The target is a nuclease domain-containing protein from Halorhodospira.

Target sequence: MGLKRRPIRNRRLLDSARGRPCELRVPGVCQGGTETTVAAHSNWSEDGKAAGQKADDIFHARACAACHRWLDEGSAPDAEKRELFHRGLKRTWRRLIDEGVIQLEGVWS

Starting binder sequence: QKSWTKEQFRKMLKSPKGFINFMIFLLNGGELPPDLFDSFDDDDDDDDDDDGGITFRTADGTATKITWDEFIKKLVKASNNGSFSFSLRIQ

Backbone model:
Amino acid sequence: MGLKRRPIRNRRLLDSARGRPCELRVPGVCQGGTETTVAAHSNWSEDGKAAGQKADDIFHARACAACHRWLDEGSAPDAEKRELFHRGLKRTWRRLIDEGVIQLEGVWS
Amino acid sequence: QKSWTKEQFRKMLKSPKGFINFMIFLLNGGELPPDLFDSFDDDDDDDDDDDGGITFRTADGTATKITWDEFIKKLVKASNNGSFSFSLRIQ
Repeated sequence: MGLKRRPIRNRRLLDSARGRPCELRVPGVCQGGTETTVAAHSNWSEDGKAAGQKADDIFHARACAACHRWLDEGSAPDAEKRELFHRGLKRTWRRLIDEGVIQLEGVWS
Repeated sequence: QKSWTKEQFRKMLKSPKGFINFMIFLLNGGELPPDLFDSFDDDDDDDDDDDGGITFRTADGTATKITWDEFIKKLVKASNNGSFSFSLRIQ
């Protein structure tokens, strides 16, 4: 599921999370609002996470402080964290595309 | 086998796993994950599909804003012709 070749390191991609809604939206945890939102990196090796190395910057979910702590420090089972992170990642990528941070390029044939 | 319908693409793009696999396909330059269609069993649909659109740049350098539905129609046409020629650009 991860990238084949080059890790993505892009500060503007991460900074785009500022002031945006939380997309991780962990039930019973999420604070809502926009003021604490950061780009929360994936914690899984298929997304580039390794000892001393963050996942590729494209693999992040916008998360309020509470959801971010839950993801990184919470005791939930790995499968639950993966499921909620994947939902948040999809929502985050949809927002990045809508905002023009990620753009599609193609060839009409 | 390689010809996909509009409904298959729509269902794939609604699924978190399907959408993520498709985006990775675009980022990696066109090798589809083997389980792409297996991602359709998840009905978690945010109902935000009509928000905004996609900046789509063609080979002649022209950029236009298109809807997700318009993009799906292009995917169907490309899959029936036997090739995908799409990529992602990160600003």

All structures and effects described here come from a prediction model rather than measurement, and real binding may differ.

## Candidate 1

The binder swap S85K ranks higher than the starting sequence and becomes the working design. This loop position pairs with target V107 through backbone hydrogen bonds, whichever side chain it carries. Elsewhere, binder T55 gains hydrogen bonds to the backbone of target D98 and G100, and binder S87 gains one to target E105, while binder F56 and R57 lose contacts with target G106. The benefit may therefore be indirect.

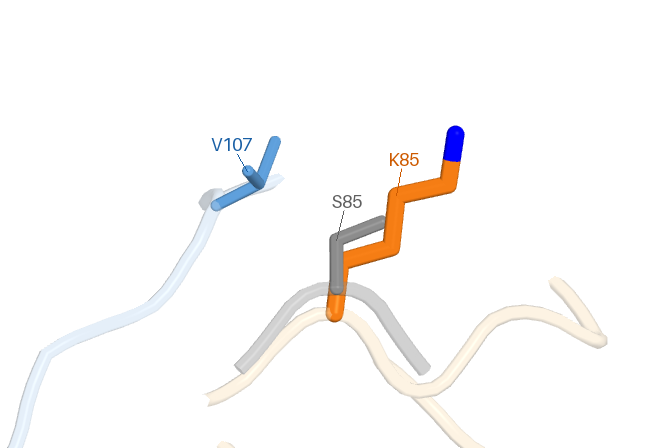
S85K beside target V107, with the old side chain in gray, the new one in orange and target residues in blue. In every panel, a dashed line is a polar contact in that particular model; the text goes by what most predictions agree on, which may be fewer bonds.

## Candidate 2

L88V is predicted to be neutral and is not retained. Leucine in the binder's third strand packs against target I102 and L104, whereas the shorter valine only grazes that stretch. Valine favors strands, which may offset its reduced reach.

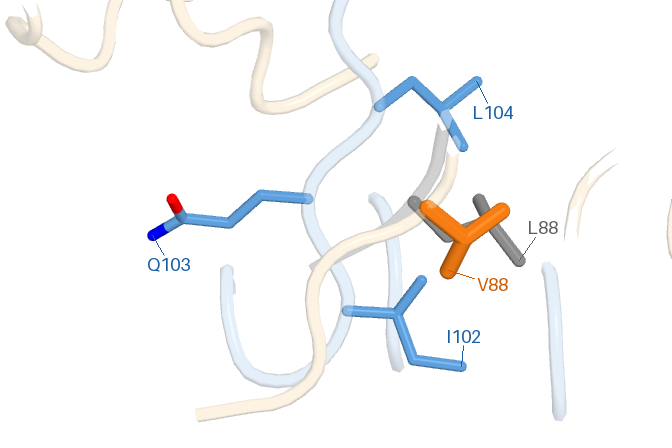
L88V with target I102, Q103 and L104.

## Candidate 3

With F19Q/R57D/K65Y/K74I, computed binding goes down sharply, and no reliable complex is predicted. In the working design, binder F19 rests on target K90, W93 and R94, R57 pairs with the backbone of target L104, K65 forms a salt bridge with target D98, and K74 lies against target W108. Losing an aromatic contact and a charge pair could both matter, but the effects cannot be separated.

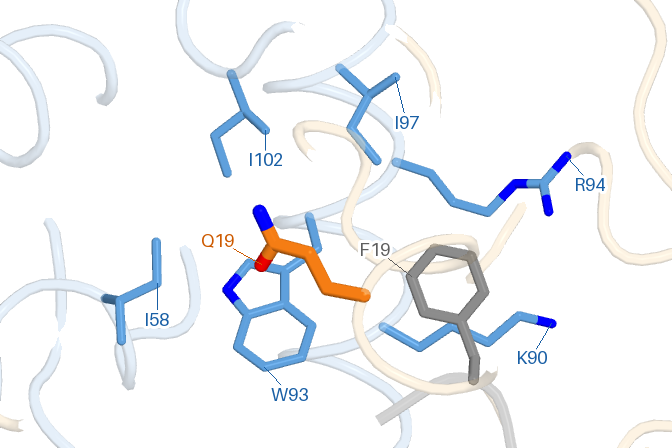
F19Q, overlaid on the earlier pose, near target K90, W93 and R94.

## Candidate 4

D46E/R57Y/A63H/L88N ranks far lower, with no dependable binding mode. Glutamate preserves the charge that binder D46 offers target R91, while R57Y and A63H add rings near the target's strand. L88N puts a polar amide where leucine meets target I102 and L104, a plausible but unisolated cause.

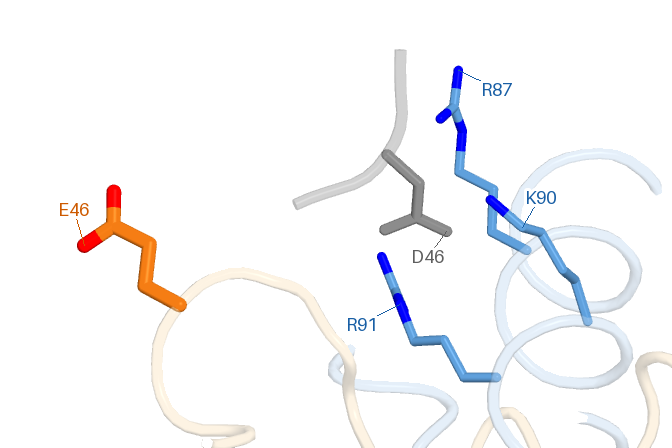
D46E, overlaid on the earlier pose, with target R87, K90 and R91.

## Candidate 5

K17R is expected to reduce affinity. Lysine in the binder's second helix has no consistent partner, and arginine reaches target H86. However, the binder's acidic loop loses salt bridges from D46 to target R91 and from D51 to target R95. Those losses may outweigh the gain, though the contacts do not show how the swap causes them.

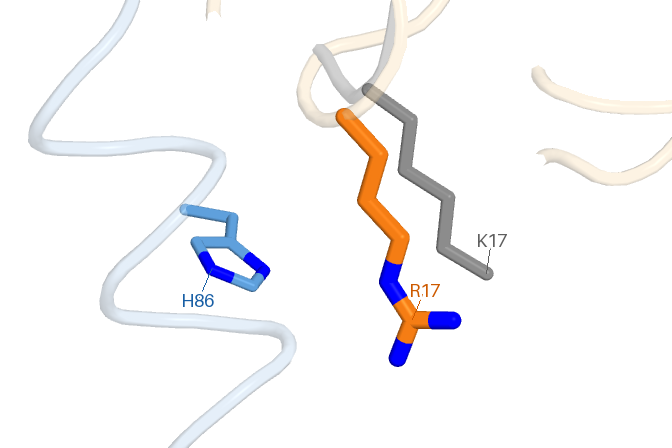
K17R beside target H86.

## Candidate 6

F19M is predicted to be deleterious. Methionine still touches target K90 and W93 but gives up phenylalanine's packing on target R94, and nearby binder M23 loses target I97. A broad, rigid ring probably covers the tryptophan and the aliphatic parts of these basic side chains better than a flexible chain does.

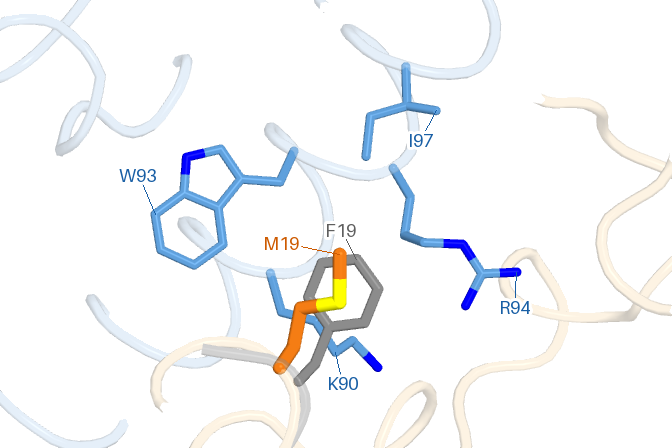
F19M with target K90, W93, R94 and I97.

## Candidate 7

P16L/D46N/I54F/I90V lowers computed binding steeply and leaves the complex unresolved. D46N removes the charge facing target R91. The other swaps resize nonpolar contacts: binder P16 on target H86, R87 and K90, binder I54 on target I97 and L104, and binder I90 on target I8, L13 and I58. Shape may matter here as well as hydrophobicity.

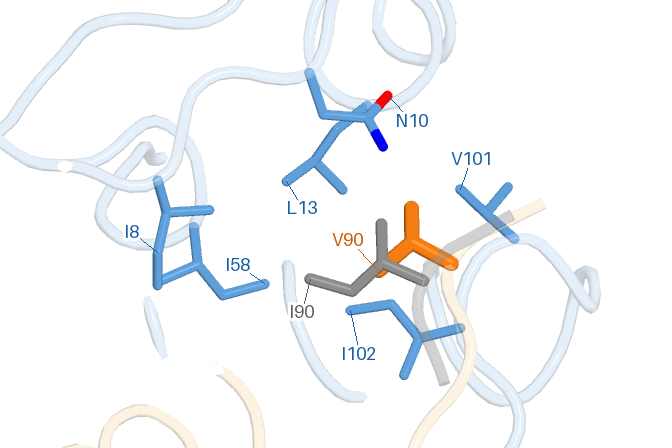
I90V among target I8, L13, I58 and I102.

## Candidate 8

F19L/F56A/W68Y/F71K is predicted to be strongly deleterious, and the binder cannot be placed with confidence. Binder F19 and W68 had packed on the target helix bearing R94, and binder F56 and F71 on target L104. Shrinking or removing these rings, and putting a charge beside a leucine, probably disrupts the hydrophobic interface and perhaps the binder's own core.

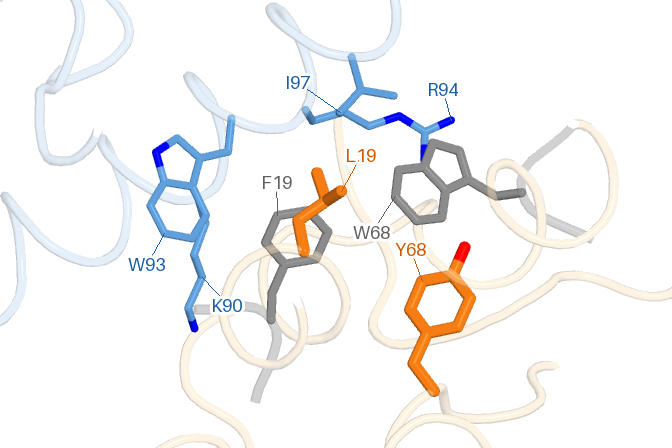
F19L and W68Y with target K90, W93, R94 and I97.

## Candidate 9

For L13A/I20M/I24V/I54V, computed binding is essentially unchanged, and the working design stays. Binder position 13 remains peripheral. M20 keeps target H86 and W93 but loses L89, V24 keeps target F59 but loses M1, and V54 still meets target I97 and L104. These conservative swaps appear to preserve enough nonpolar packing, perhaps helped by a new contact between binder F84 and target W108.

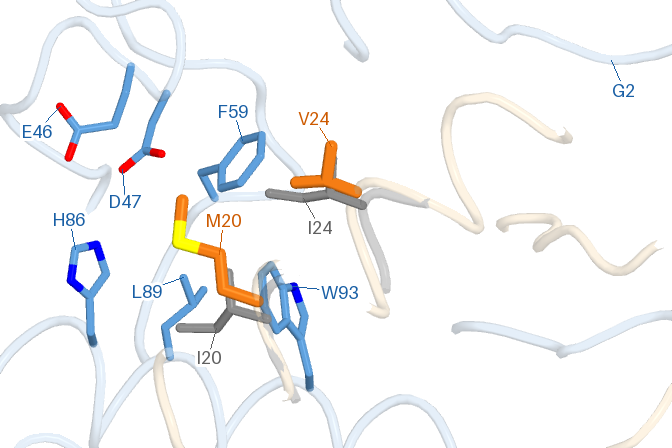
I20M and I24V near target F59, H86, L89 and W93.

## Candidate 10

D38K/T55N/R57K/F86Y ranks about level with the working design and is set aside. Binder position 38 has no lasting target contact with either charge. N55 and K57 both keep backbone pairing with target L104, and Y86 packs on target G106 as phenylalanine did. The tolerance probably reflects strand pairing that relies on main-chain atoms.

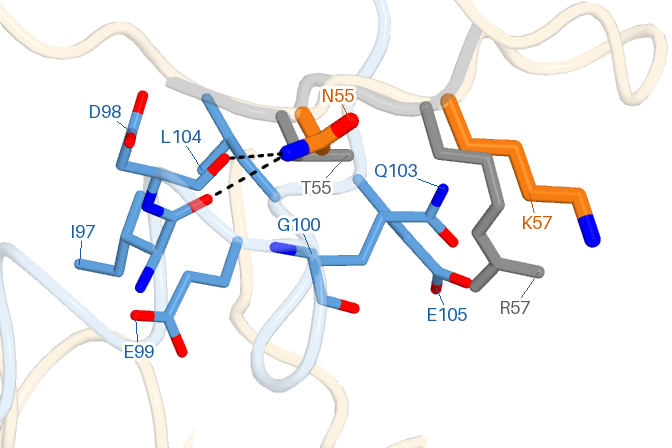
T55N and R57K along target I97, D98, G100, Q103 and L104.

## Candidate 11

T64I/K65R/E70Q/F86Y is expected to enhance affinity, and all four swaps enter the working design. Binder positions 64 and 70 previously had no stable partner, and both now pack on target W108. R65 preserves the salt bridge with target D98, while Y86 only brushes the target strand. Binder F56 and R57 also regain contact with target G106. Better burial of the tryptophan is a plausible explanation, although no swap is tested alone.

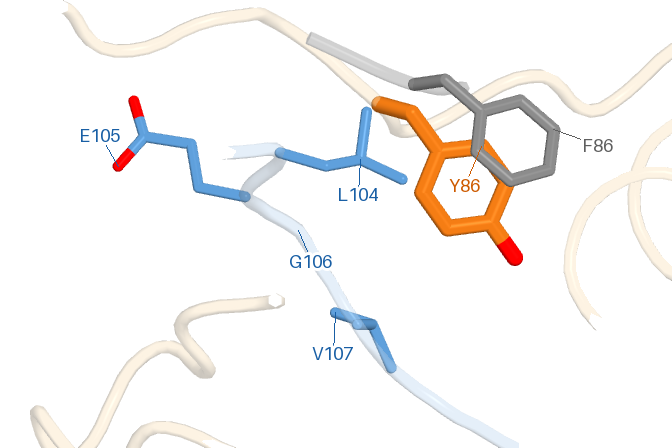
F86Y alongside target L104, E105, G106 and V107.

## Candidate 12

M23Y/N28D/D47S/K74M ranks much lower and yields no credible pose. Tyrosine may crowd the site where binder M23 meets target W93, I97 and I102. Aspartate lacks the side-chain donor with which binder N28 can bond to the backbone of target K4. D47S alters only a marginal contact, and K74M removes a charge beside target W108.

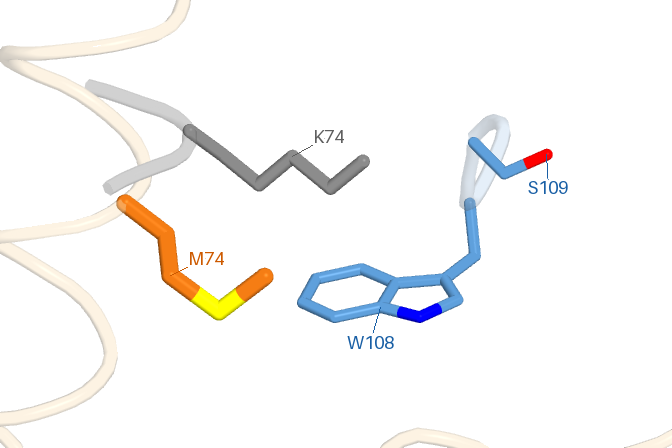
K74M, overlaid on the earlier pose, with target W108 and S109.

## Candidate 13

A large drop in computed binding follows K17F/M23L/L27Y/T55V, and the binding mode becomes uncertain. Binder K17 had no regular partner, but M23 packed around target W93, L27 on target L3 and I58, and T55 on target Q103. Branching at 23, bulk at 27 or loss of the hydroxyl at 55 could each contribute.

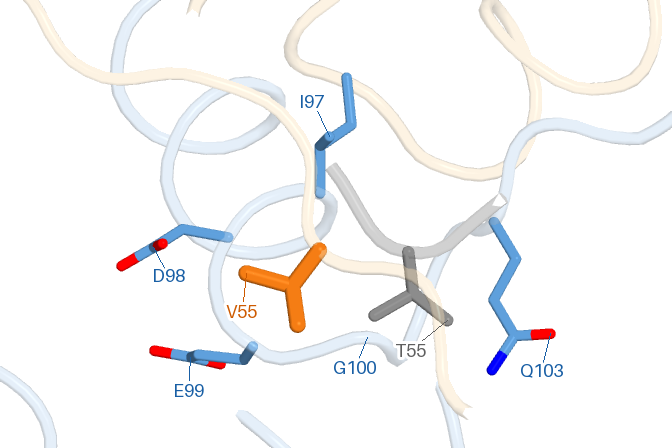
T55V, overlaid on the earlier pose, near target I97, D98, G100 and Q103.

## Candidate 14

I54N/K74W/Y86N/Q91Y is expected to reduce affinity severely, with no convincing complex. I54N turns the binder's contact with target I97 and L104 polar, and Y86N removes a ring near the target strand. Large rings replace binder K74, beside target W108, and Q91, beside target V101 and Q103. Both lost hydrophobic contact and crowding are possible.

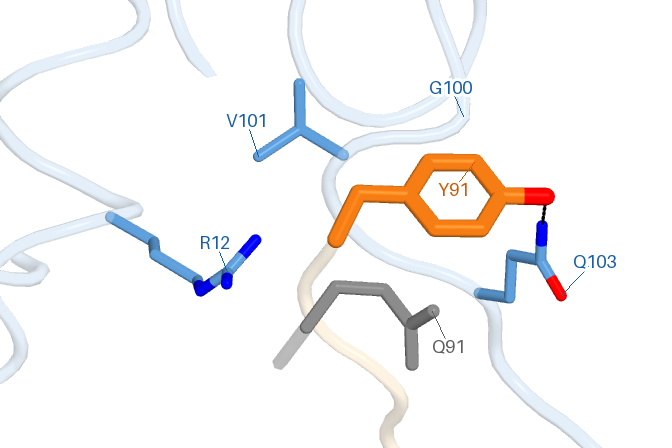
Q91Y with target R12, G100, V101 and Q103.

## Candidate 15

L13V alone ranks far lower, and the prediction no longer settles on a pose. Binder L13 makes only glancing contact with target K90 and R94, so the interface does not explain this. Alanine was tolerated here within candidate 9, which suggests that valine's β-branching may disturb the binder's first helix.

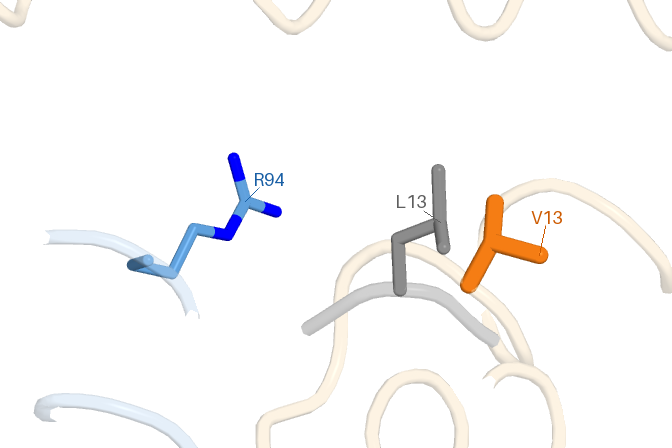
L13V, overlaid on the earlier pose, beside target R94.

## Candidate 16

Computed binding falls markedly with P16S/I54M/T55N/R57K. Binder S16 keeps target H86 and R87 but loses K90, and M54 still packs on target I97 and L104. N55 bonds to the backbone of target D98 but no longer pairs with target L104, whereas K57 retains its pairing. T55N and R57K were tolerated in candidate 10, so the other two swaps or the combination may be responsible.

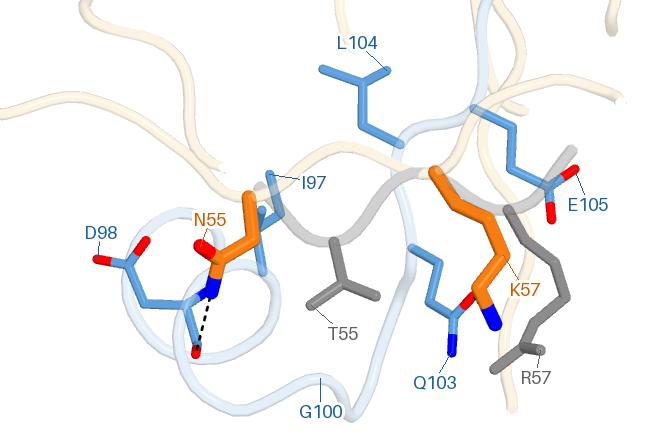
R57K and T55N with target D98, Q103, L104 and E105.

## Candidate 17

S15F/P16I/L27Q/L88F is predicted to be highly deleterious, giving no trustworthy pose. The first two swaps add bulk at the start of the binder's second helix, near target K90. L27Q presents a polar group to target L3 and I58, and L88F may overfill the space beside target I102 and L104. Their individual costs are unknown.

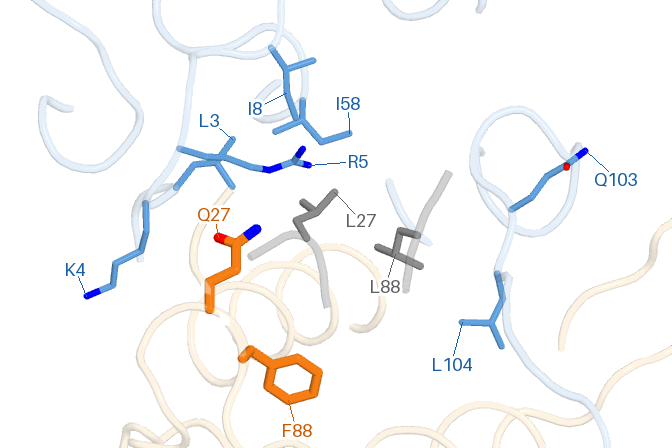
L88F and L27Q, overlaid on the earlier pose, with target L3, I58, Q103 and L104.

## Candidate 18

K17R/D44P/D48N/G52E ranks higher and is carried forward in full. In the binder's acidic loop, position 48 had no steady partner and G52 scarcely met target D98. N48 now hydrogen bonds to target R94, and E52 forms a salt bridge with it. P44 stays marginal, and R17 again reaches target H86. Because K17R alone ranked lower, the loop swaps probably supply the gain or change its context.

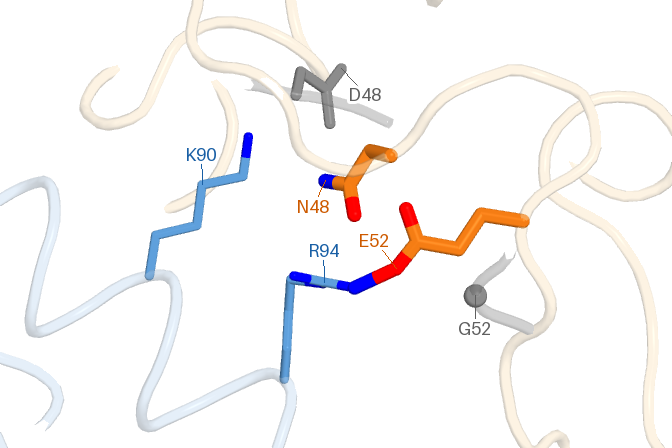
D48N and G52E with target K90 and R94, the old binder overlaid on the new pose.

## The final design

Candidate 18 is the best overall, combining S85K, T64I/K65R/E70Q/F86Y and K17R/D44P/D48N/G52E. It ranks far higher than the start, and its interface is confidently predicted.

Final sequence: QKSWTKEQFRKMLKSPRGFINFMIFLLNGGELPPDLFDSFDDDPDDDNDDDEGITFRTADGTAIRITWDQFIKKLVKASNNGSFKYSLRIQ

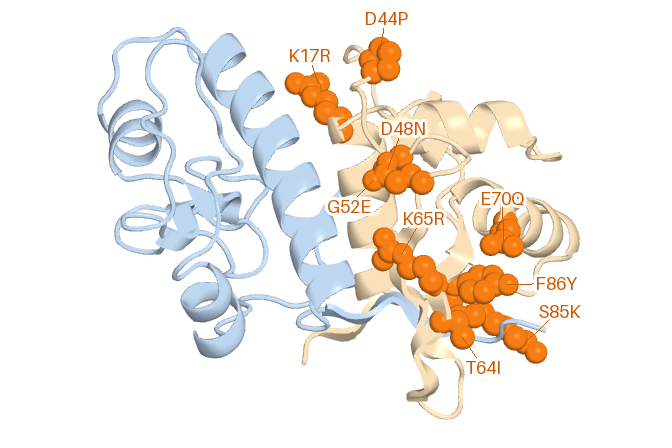
The final complex, with the target in pale blue, the binder in pale orange and side chains that differ from the start as orange spheres.

## What the predictions favor

The predictions favor a nonpolar binder helix against target H86, L89, W93, F59 and L3. Binder position 19 prefers phenylalanine to methionine, while 20 and 24 accept conservative hydrophobic swaps in combination. The final design also keeps P16, M23 and L27, and N28 to bond with the target backbone.

Binder R57, S87, R89 and Q91 pair through their backbones with the target segment from V101 to G106. Beside them, the favored designs keep aromatic F56 and F71 on target L104, leucine or valine at 88, and I90 against target I8, L13 and I58. Binder I64, Q70 and K74 help cover target W108.

Complementary charges complete the modelled interface: binder D45 meets target K90, D47 and E52 meet target R94, R65 meets target D98, and R89 meets target E105.

The predictions argue against valine at binder position 13 and against R17 without the accompanying loop swaps. They also disfavor polar or much larger residues at the hydrophobic contacts, although that evidence comes from combined swaps.